The target was a DUF2185 domain-containing protein from Burkholderia, of which the sequence studied may represent a single domain. Its binding site spanned several strands and the adjoining loops and helices, mixing hydrophobic side chains with polar and charged ones. The binder was a nanobody of 125 residues. All complex structures were predicted, and the effects on binding were computed from them rather than measured.

Target sequence: MATREWPFPDPQNVAVIADKRILQGQDWIAYVSHDRDDGMWQFHANRTEPLNENDASVVSLKNVTDIDSTVFALSNLPVGWHAWRSSRNSEWKTAENKDC

Starting nanobody sequence: QVQLVESGGGVVQPGRSLRLSCAASGSTFSISATGWYRQAPGKQRELVASIMTSDGDTNYADSVKGRFTISRDNSKNTMYLQMNSLKPEDTAVYYCYALQLRESTGRRLKKPMYWGQGTQVTVSS

Backbone model:
Amino acid sequence: MATREWPFPDPQNVAVIADKRILQGQDWIAYVSHDRDDGMWQFHANRTEPLNENDASVVSLKNVTDIDSTVFALSNLPVGWHAWRSSRNSEWKTAENKDC
Amino acid sequence: QVQLVESGGGVVQPGRSLRLSCAASGSTFSISATGWYRQAPGKQRELVASIMTSDGDTNYADSVKGRFTISRDNSKNTMYLQMNSLKPEDTAVYYCYALQLRESTGRRLKKPMYWGQGTQVTVSS
């Protein structure tokens, strides 16, 4: 059975920022940013507190998609946009991140 | 802030090797990725190799795969680029970089990038 090709324009091994709670299996991906300044992706848990540098790690994009394949729906999210949802099973809401 | 100092560049014949070093100092807390870019005259800066601090995963440009090896000495805040089988096409200024993660009041982290001054590598017969 052939599966679909990798849907991101980014290589599988591109560096991304991922919240440690997601990487540790302790939370779900609630917020995604495709950053305007460098095209880098960030994946964050459902946090209400400010983020600090100890909350996340740099990993491959493939590592994130292996943990939660629902992010494939965002493969066409443009640079400078972000996405959020209210639960792991909710559809993504997207918008241009005008604070970039 | 973070200061990066490269060393190890020089002039060598094709087929020879060089090892570049990049020493980091200053506020090196939360450096999450490091690596090397290069820039040849008249060209844009291109990624050569990178290494992620969290798991040690490496990434290489296709043009250097199998010839260059990036590594880190965690005890010295120093990273290395071993460049074997050098070709004239490798001639460039090589820059080390560091990606730092910093706190933010928003929903995404700040990620300042720091650069060294560059070291010249010339491969010529």
């Amino acid at each position: 059975m052939a599966t679909r090709e990798w849907p991101f324009p980014d290589p599988q091994n591109v560096a991304v920022i991922a919240d440690k709670r997601i990487l540790q299996g302790q939370d779900w991906i609630a917020y995604v940013s495709h950053d305007r300044d460098d095209g880098m992706w960030q994946f964050h848990a459902n946090r209400t507190e400010p983020l600090n540098e100890n909350d996340a790690s740099v990993v491959s994009l493939k590592n994130v998609t292996d943990i939660d394949s629902t992010v494939f729906a965002l493969s066409n999210l443009p640079v400078g946009w972000h996405a959020w949802r209210s639960s792991r099973n909710s559809e993504w809401k997207t918008a241009e991140n005008k604070d970039c | 802030q973070v200061q990066l100092v490269e060393s190890g560049g020089g002039v060598v014949q094709p087929g020879r090797s060089l090892r570049l070093s990049c020493a980091a100092s200053g506020s090196t807390f939360s450096i999450s990725a490091t690596g090397w870019y290069r820039q040849a005259p008249g060209k844009q800066r291109e990624l050569v190799a990178s290494i992620m601090t969290s798991d040690g995963d490496t990434n290489y440009a296709d043009s250097v795969k199998g010839r260059f090896t990036i590594s880190r000495d965690n005890s010295k805040n120093t990273m290395y680029l071993q460049m074997n089988s050098l070709k004239p096409e490798d001639t460039a200024v090589y820059y080390c970089y560091a990606l730092q993660l910093r706190e933010s009041t928003g929903r995404r982290l700040k990620k300042p990038m720091y650069w060294g001054q560059g070291t010249q590598v010339t491969v010529s017969s």

Residues were numbered sequentially along each chain, without an antibody numbering scheme. In the starting model, the binder's CDR3 loop reached across the site, touching target residues that included I17, Y31, D35 and L51, while binder M52 in CDR2 rested on target V58. Each trial applied one or more swaps to the running best, initially the starting design, and was compared with it.

The first trial, L101V in CDR3, caused the modelled interface to deteriorate. The leucine had lain against target I17 and E53, whereas with valine no reliable binding arrangement was predicted. Valine is shorter and branches closer to the backbone, so it may have lacked the necessary reach. The swap was discarded.

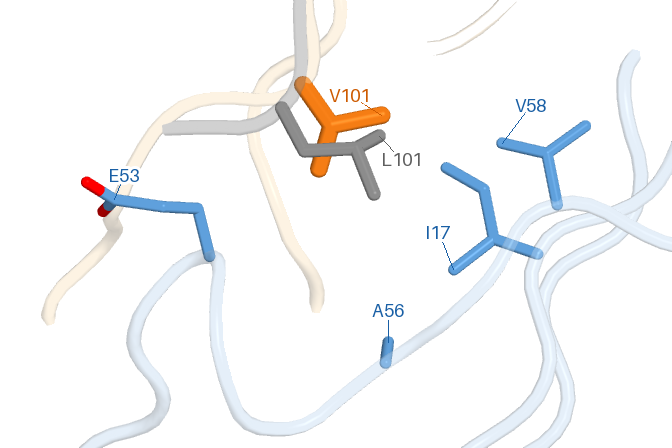
The L101V swap beside target I17, E53, A56 and V58, with the old side chain in gray, the new one in orange and target residues in blue. The close-ups each come from a single predicted structure, whose polar contacts are dashed; a bond that most other predictions lack is treated as absent in the text.

With D55E + P112K, the modelled interface improved. In CDR2, binder D55 had no stable partner, but the glutamate, longer by one methylene, formed a salt bridge with target K20. Position 112 in CDR3 made no lasting contact as either residue, and binder K111 lost touch with target I17. The bridge offered a plausible explanation, although neither swap was tested alone. Both entered the running best.

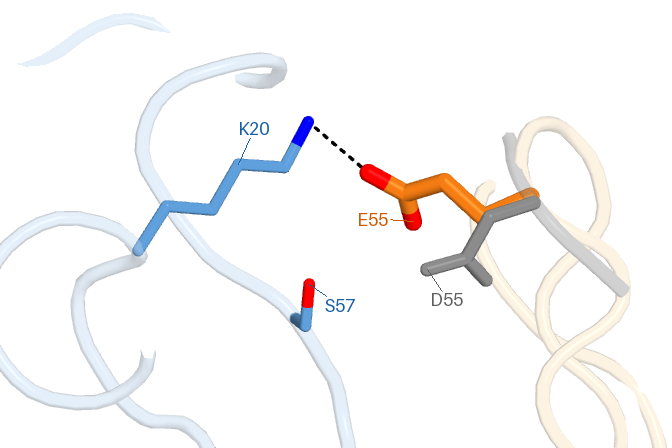
The D55E swap near target K20 and S57, with the old binder superimposed on the new pose.

The modelled interface deteriorated with K111Y in CDR3. The lysine had rested on target M40 and formed salt bridges with the acidic cluster of D35, D37 and D38. In a shifted pose, tyrosine instead lay against target I17, H44, L51 and A56 and hydrogen-bonded to the backbone of N52 and A56. These contacts apparently could not replace a positive charge among the aspartates, and lysine was retained.

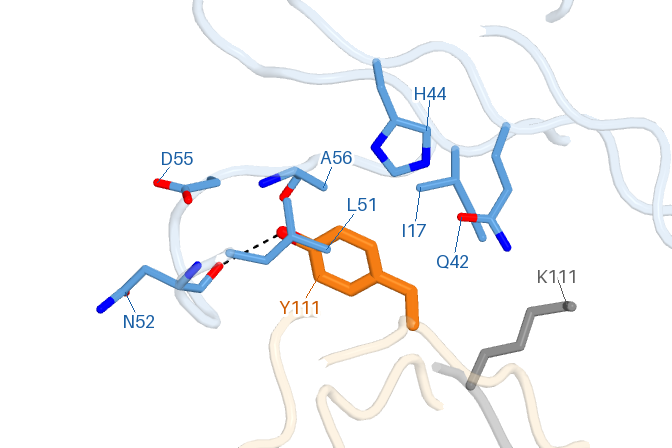
The K111Y swap with target I17, H44, L51, N52 and A56.

F29S, in CDR1, left the modelled interface essentially unchanged. Neither phenylalanine nor serine engaged the target consistently, which probably explained why removing a whole ring mattered so little. The swap was not adopted.

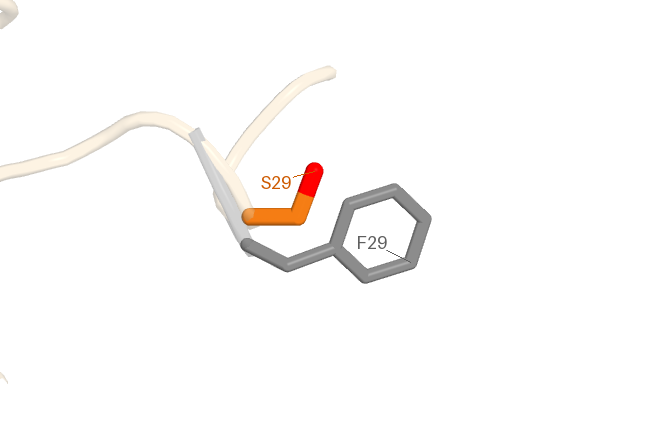
The F29S swap, with no target residue close enough to be drawn.

The CDR3 pair E103F + L109R brought a large deterioration in the modelled interface. Binder E103 had touched target N52 and sat near the like charge of E53; phenylalanine lay on target P50 instead. Arginine at 109 kept the leucine's backbone hydrogen bond to target Q42 and its contacts with H44 and L51, while reaching A56 and the backbone of N52. Binder L101 also lost target I17. A charge may have been unwelcome beside target L51, but either swap could have been responsible, and both were dropped.

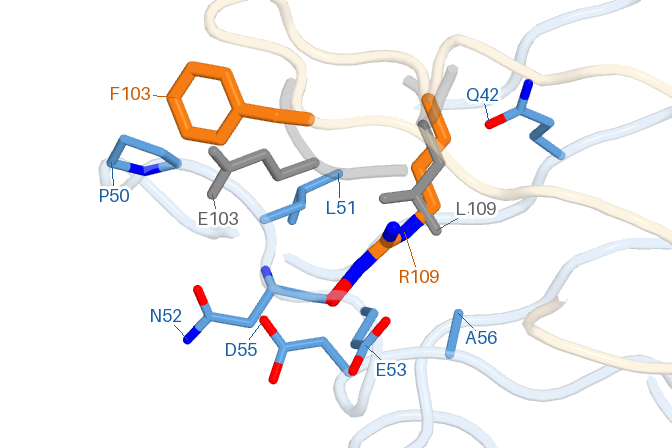
The E103F + L109R swaps with target Q42, P50, L51, N52, E53 and A56.

The modelled interface deteriorated sharply under L101A + L109N. Between them, the two leucines had covered target I17, E53, H44, L51 and N52, and without them no dependable pose emerged. Shortening one and making the other polar presumably removed too much hydrophobic surface, though their shares could not be separated. Both leucines stayed.

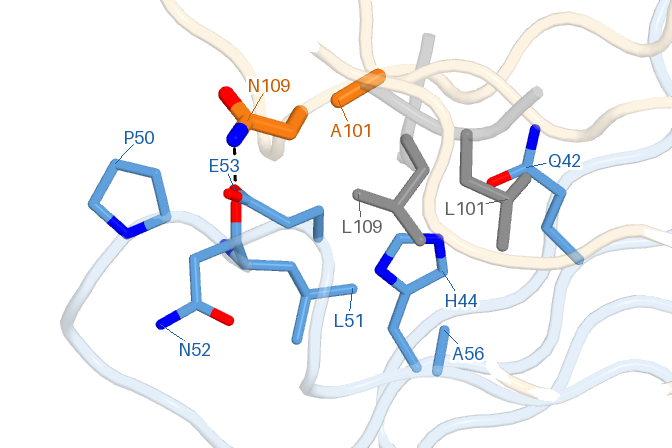
The L101A + L109N swaps with target Q42, H44, L51, N52 and E53.

Another CDR3 pair, L99F + R107W, made the modelled interface deteriorate severely. Phenylalanine kept the leucine's contact with target I17 and added V58, while tryptophan lay against target Y31 as arginine had. The contacts did not explain the loss, and the pair was set aside.

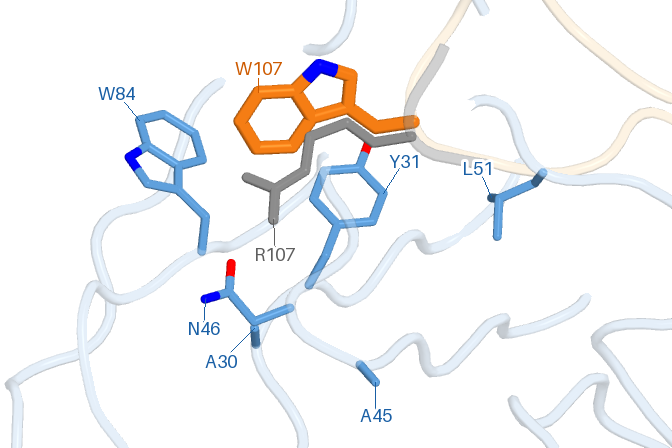
The R107W swap with target A30, Y31, A45, L51 and W84.

R108W, also in CDR3, improved the modelled interface. The arginine had touched target S33 and C100 and formed a salt bridge with D35, whereas tryptophan settled against D99 and C100 at the target's C-terminus. Elsewhere, binder D57 gained a salt bridge with target K20, and binder N59 hydrogen-bonded to target S57 and the backbone of V58, although binder S104 lost its backbone bond to target L51. A broad ring seemed to suit this edge better than a flexible cation, and the swap was carried forward.

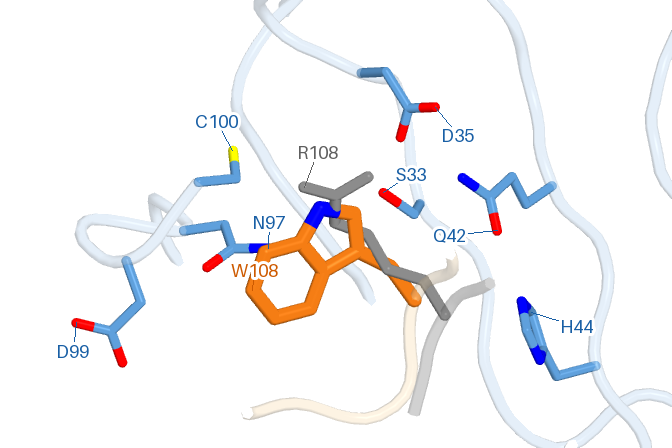
The R108W swap with target S33, D35, N97, D99 and C100.

Y97W, at the base of CDR3, yielded an improvement in the modelled interface. Tyrosine had only grazed target V58, but tryptophan packed against it. The larger ring system probably closed a gap over this hydrophobic strand residue, and it joined the running best.

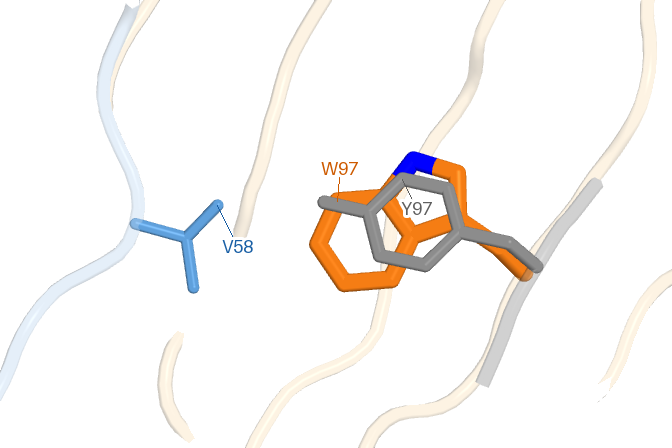
The Y97W swap beside target V58.

With E55S, the modelled interface held about level. Serine gave up the salt bridge and scarcely reached target K20, while binder S32 gained a hydrogen bond to target E53 and binder L47 met target V58. The bridge thus appeared dispensable in this background, perhaps because binder D57 also paired with that lysine. The running best kept glutamate.

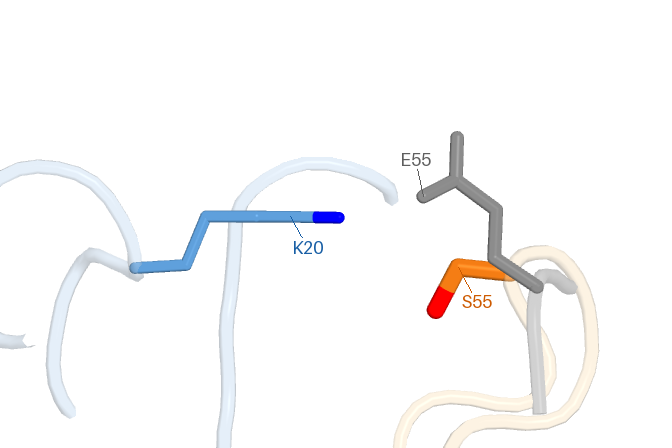
The E55S swap beside target K20.

A deterioration in the modelled interface followed L101R. Arginine preserved the leucine's contact with target E53 and added a salt bridge to it, but binder R107 lost its backbone hydrogen bond to target H44. An exposed ion pair may not have repaid the loss of a nonpolar side chain near target I17. The swap was rejected.

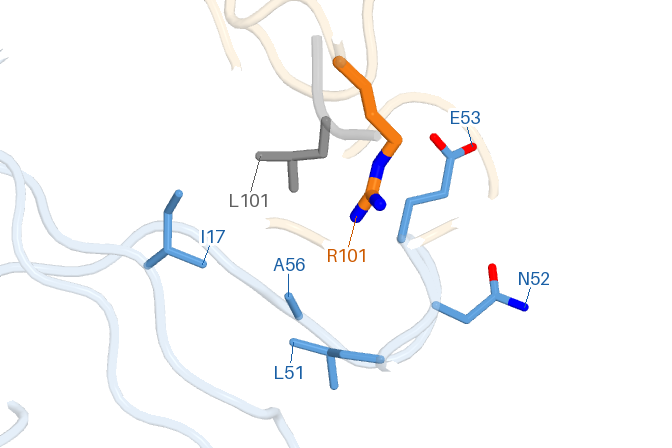
The L101R swap with target I17, L51, N52, E53 and A56.

M52Y, in CDR2, caused the modelled interface to deteriorate greatly. Methionine had by then come to rest on target S57. Tyrosine kept that contact, added target A56 and hydrogen-bonded to the backbone of E53 and A56. These additions did not account for the outcome; possibly the rigid ring fitted poorly where a flexible chain had lain. Methionine remained.

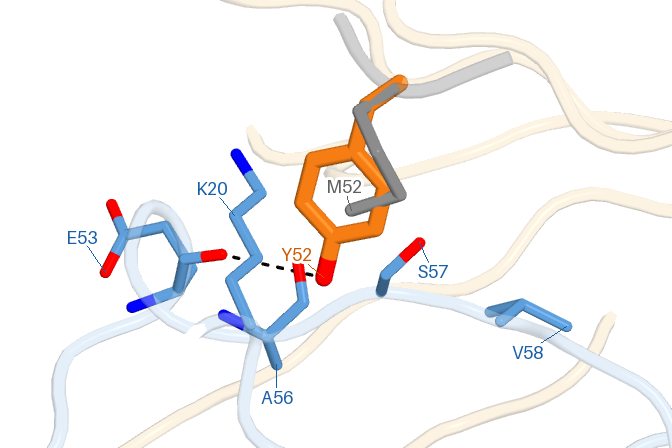
The M52Y swap with target K20, E53, A56, S57 and V58.

S54G + L101Y produced no appreciable change in the modelled interface. In CDR2, serine had brushed target K20 and N54, and glycine brushed only N54. Tyrosine lay on target E53 as leucine had, while small gains and losses occurred elsewhere. A large, uncharged side chain therefore seemed acceptable at 101, at least alongside the glycine. Neither swap was kept.

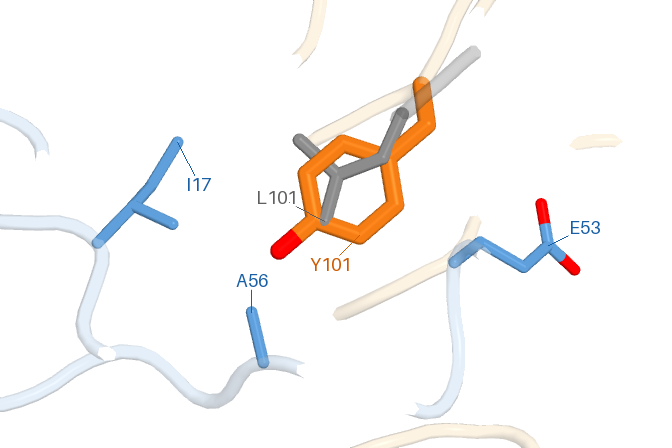
The L101Y swap with target I17, E53 and A56.

The modelled interface was much the same after W108F. Phenylalanine reproduced the tryptophan's contacts with target N97, D99 and C100, suggesting that an aromatic face mattered more here than the indole itself. The running best retained tryptophan.

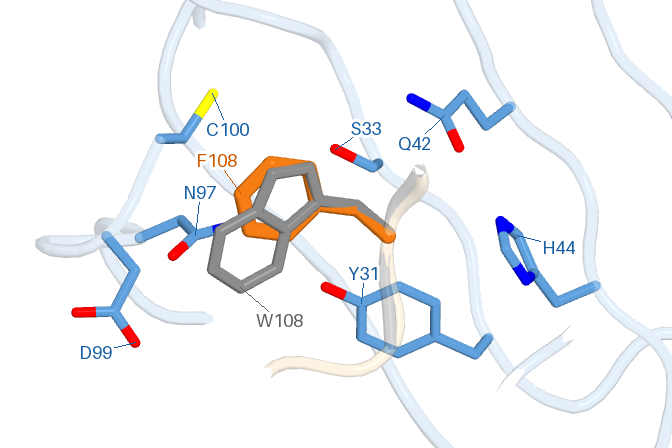
The W108F swap with target Y31, H44, N97, D99 and C100.

D57G, in CDR2, made little difference to the modelled interface. The aspartate's salt bridge with target K20 disappeared, and glycine found no regular partner. With binder E55 still present, one acidic residue near that lysine may have sufficed, although the two were never removed together. The swap was not taken up.

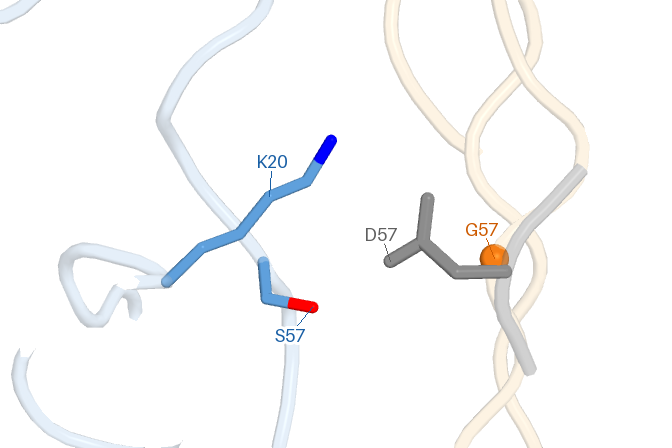
The D57G swap near target K20 and S57.

Under S54D + L109I, the modelled interface deteriorated steeply. Aspartate at 54 only skimmed target N54. Isoleucine at 109 preserved the backbone hydrogen bond to target Q42 but lay against I17 instead of L51. Its different branching may have spoiled the fit, though the added negative charge could also have contributed. Both swaps were discarded.

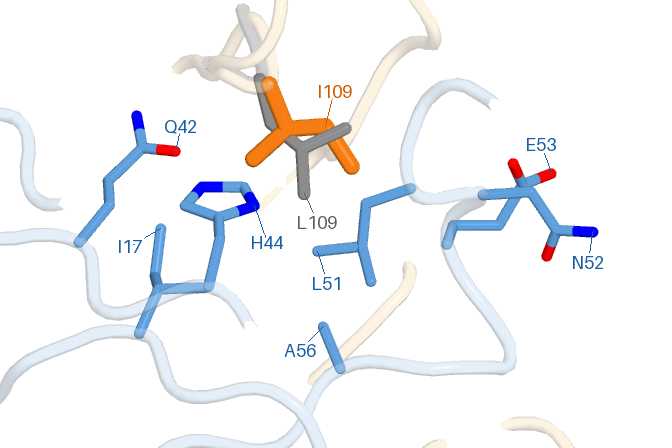
The L109I swap with target I17, Q42, H44, L51 and N52.

L101P led the modelled interface to deteriorate. Proline still touched target E53, and binder W108 gained contacts with target Y31 and D35. However, binder N59 lost its hydrogen bond to the backbone of target V58, and binder K111 no longer packed against D35. Proline's short reach and constrained backbone may have disturbed the loop, and leucine was kept.

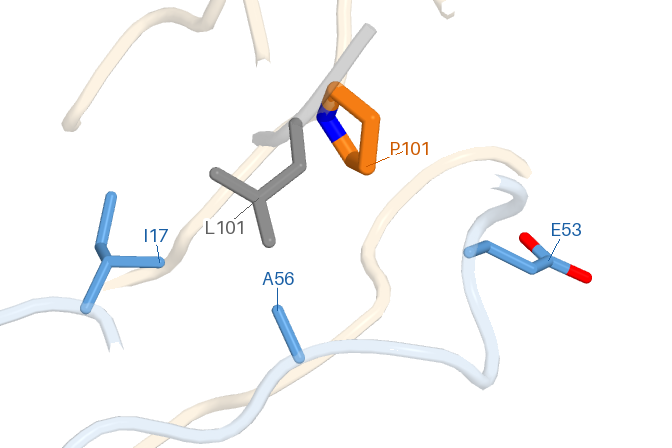
The L101P swap with target I17, E53 and A56.

With M52F came a large deterioration in the modelled interface. The ring lay on target V58 and V59, whereas methionine had rested on S57. Binder L47 lost both its backbone hydrogen bond to target N13 and its contact with V59, and binder D57 parted from target K20. As with tyrosine, an aromatic ring appeared hard to accommodate here, and the swap was rejected.

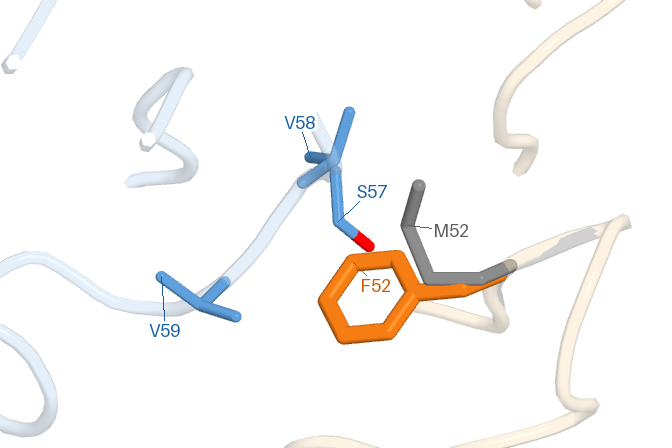
The M52F swap with target S57, V58 and V59, with the old binder superimposed on the new pose.

The best design overall carried D55E + Y97W + R108W + P112K. Its modelled interface was greatly improved over that of the starting design and was predicted with confidence.

Final nanobody sequence: QVQLVESGGGVVQPGRSLRLSCAASGSTFSISATGWYRQAPGKQRELVASIMTSEGDTNYADSVKGRFTISRDNSKNTMYLQMNSLKPEDTAVYYCWALQLRESTGRWLKKKMYWGQGTQVTVSS

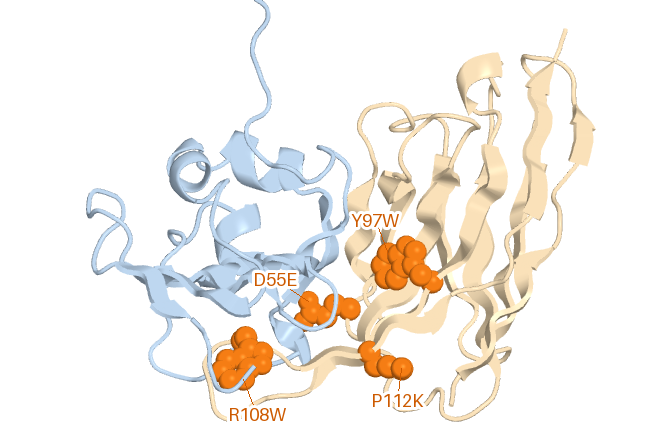
The whole final complex, with the target in pale blue, the binder in pale orange and side chains differing from the start as orange spheres.

Taken together, the predictions favored a binder whose CDR3 carried much of the interface: tryptophan at 97 over target V58, an aromatic residue at 108 against the target's C-terminus, and lysine at 111 among target D35, D37 and D38. At binder position 101, beside target E53, they favored a sizeable uncharged side chain, either leucine or possibly tyrosine. Binder L99, R107 and L109, facing target I17, Y31 and L51 respectively, seemed best preserved, although they were changed only in paired swaps. In CDR2, flexible methionine was preferred at 52, while either acidic partner of target K20 could be spared individually. The framework added untested contacts, with binder Y37, E46 and L47 lying along target N13 and A15.

The predictions argued against aromatic rings at binder position 52, against valine, proline or arginine at 101, and against trading the charge at 111 for tyrosine. Additional hydrogen bonds or salt bridges did not reliably help; the modelled target appeared to reward side chains whose shape fitted the surface without disturbing neighbouring contacts.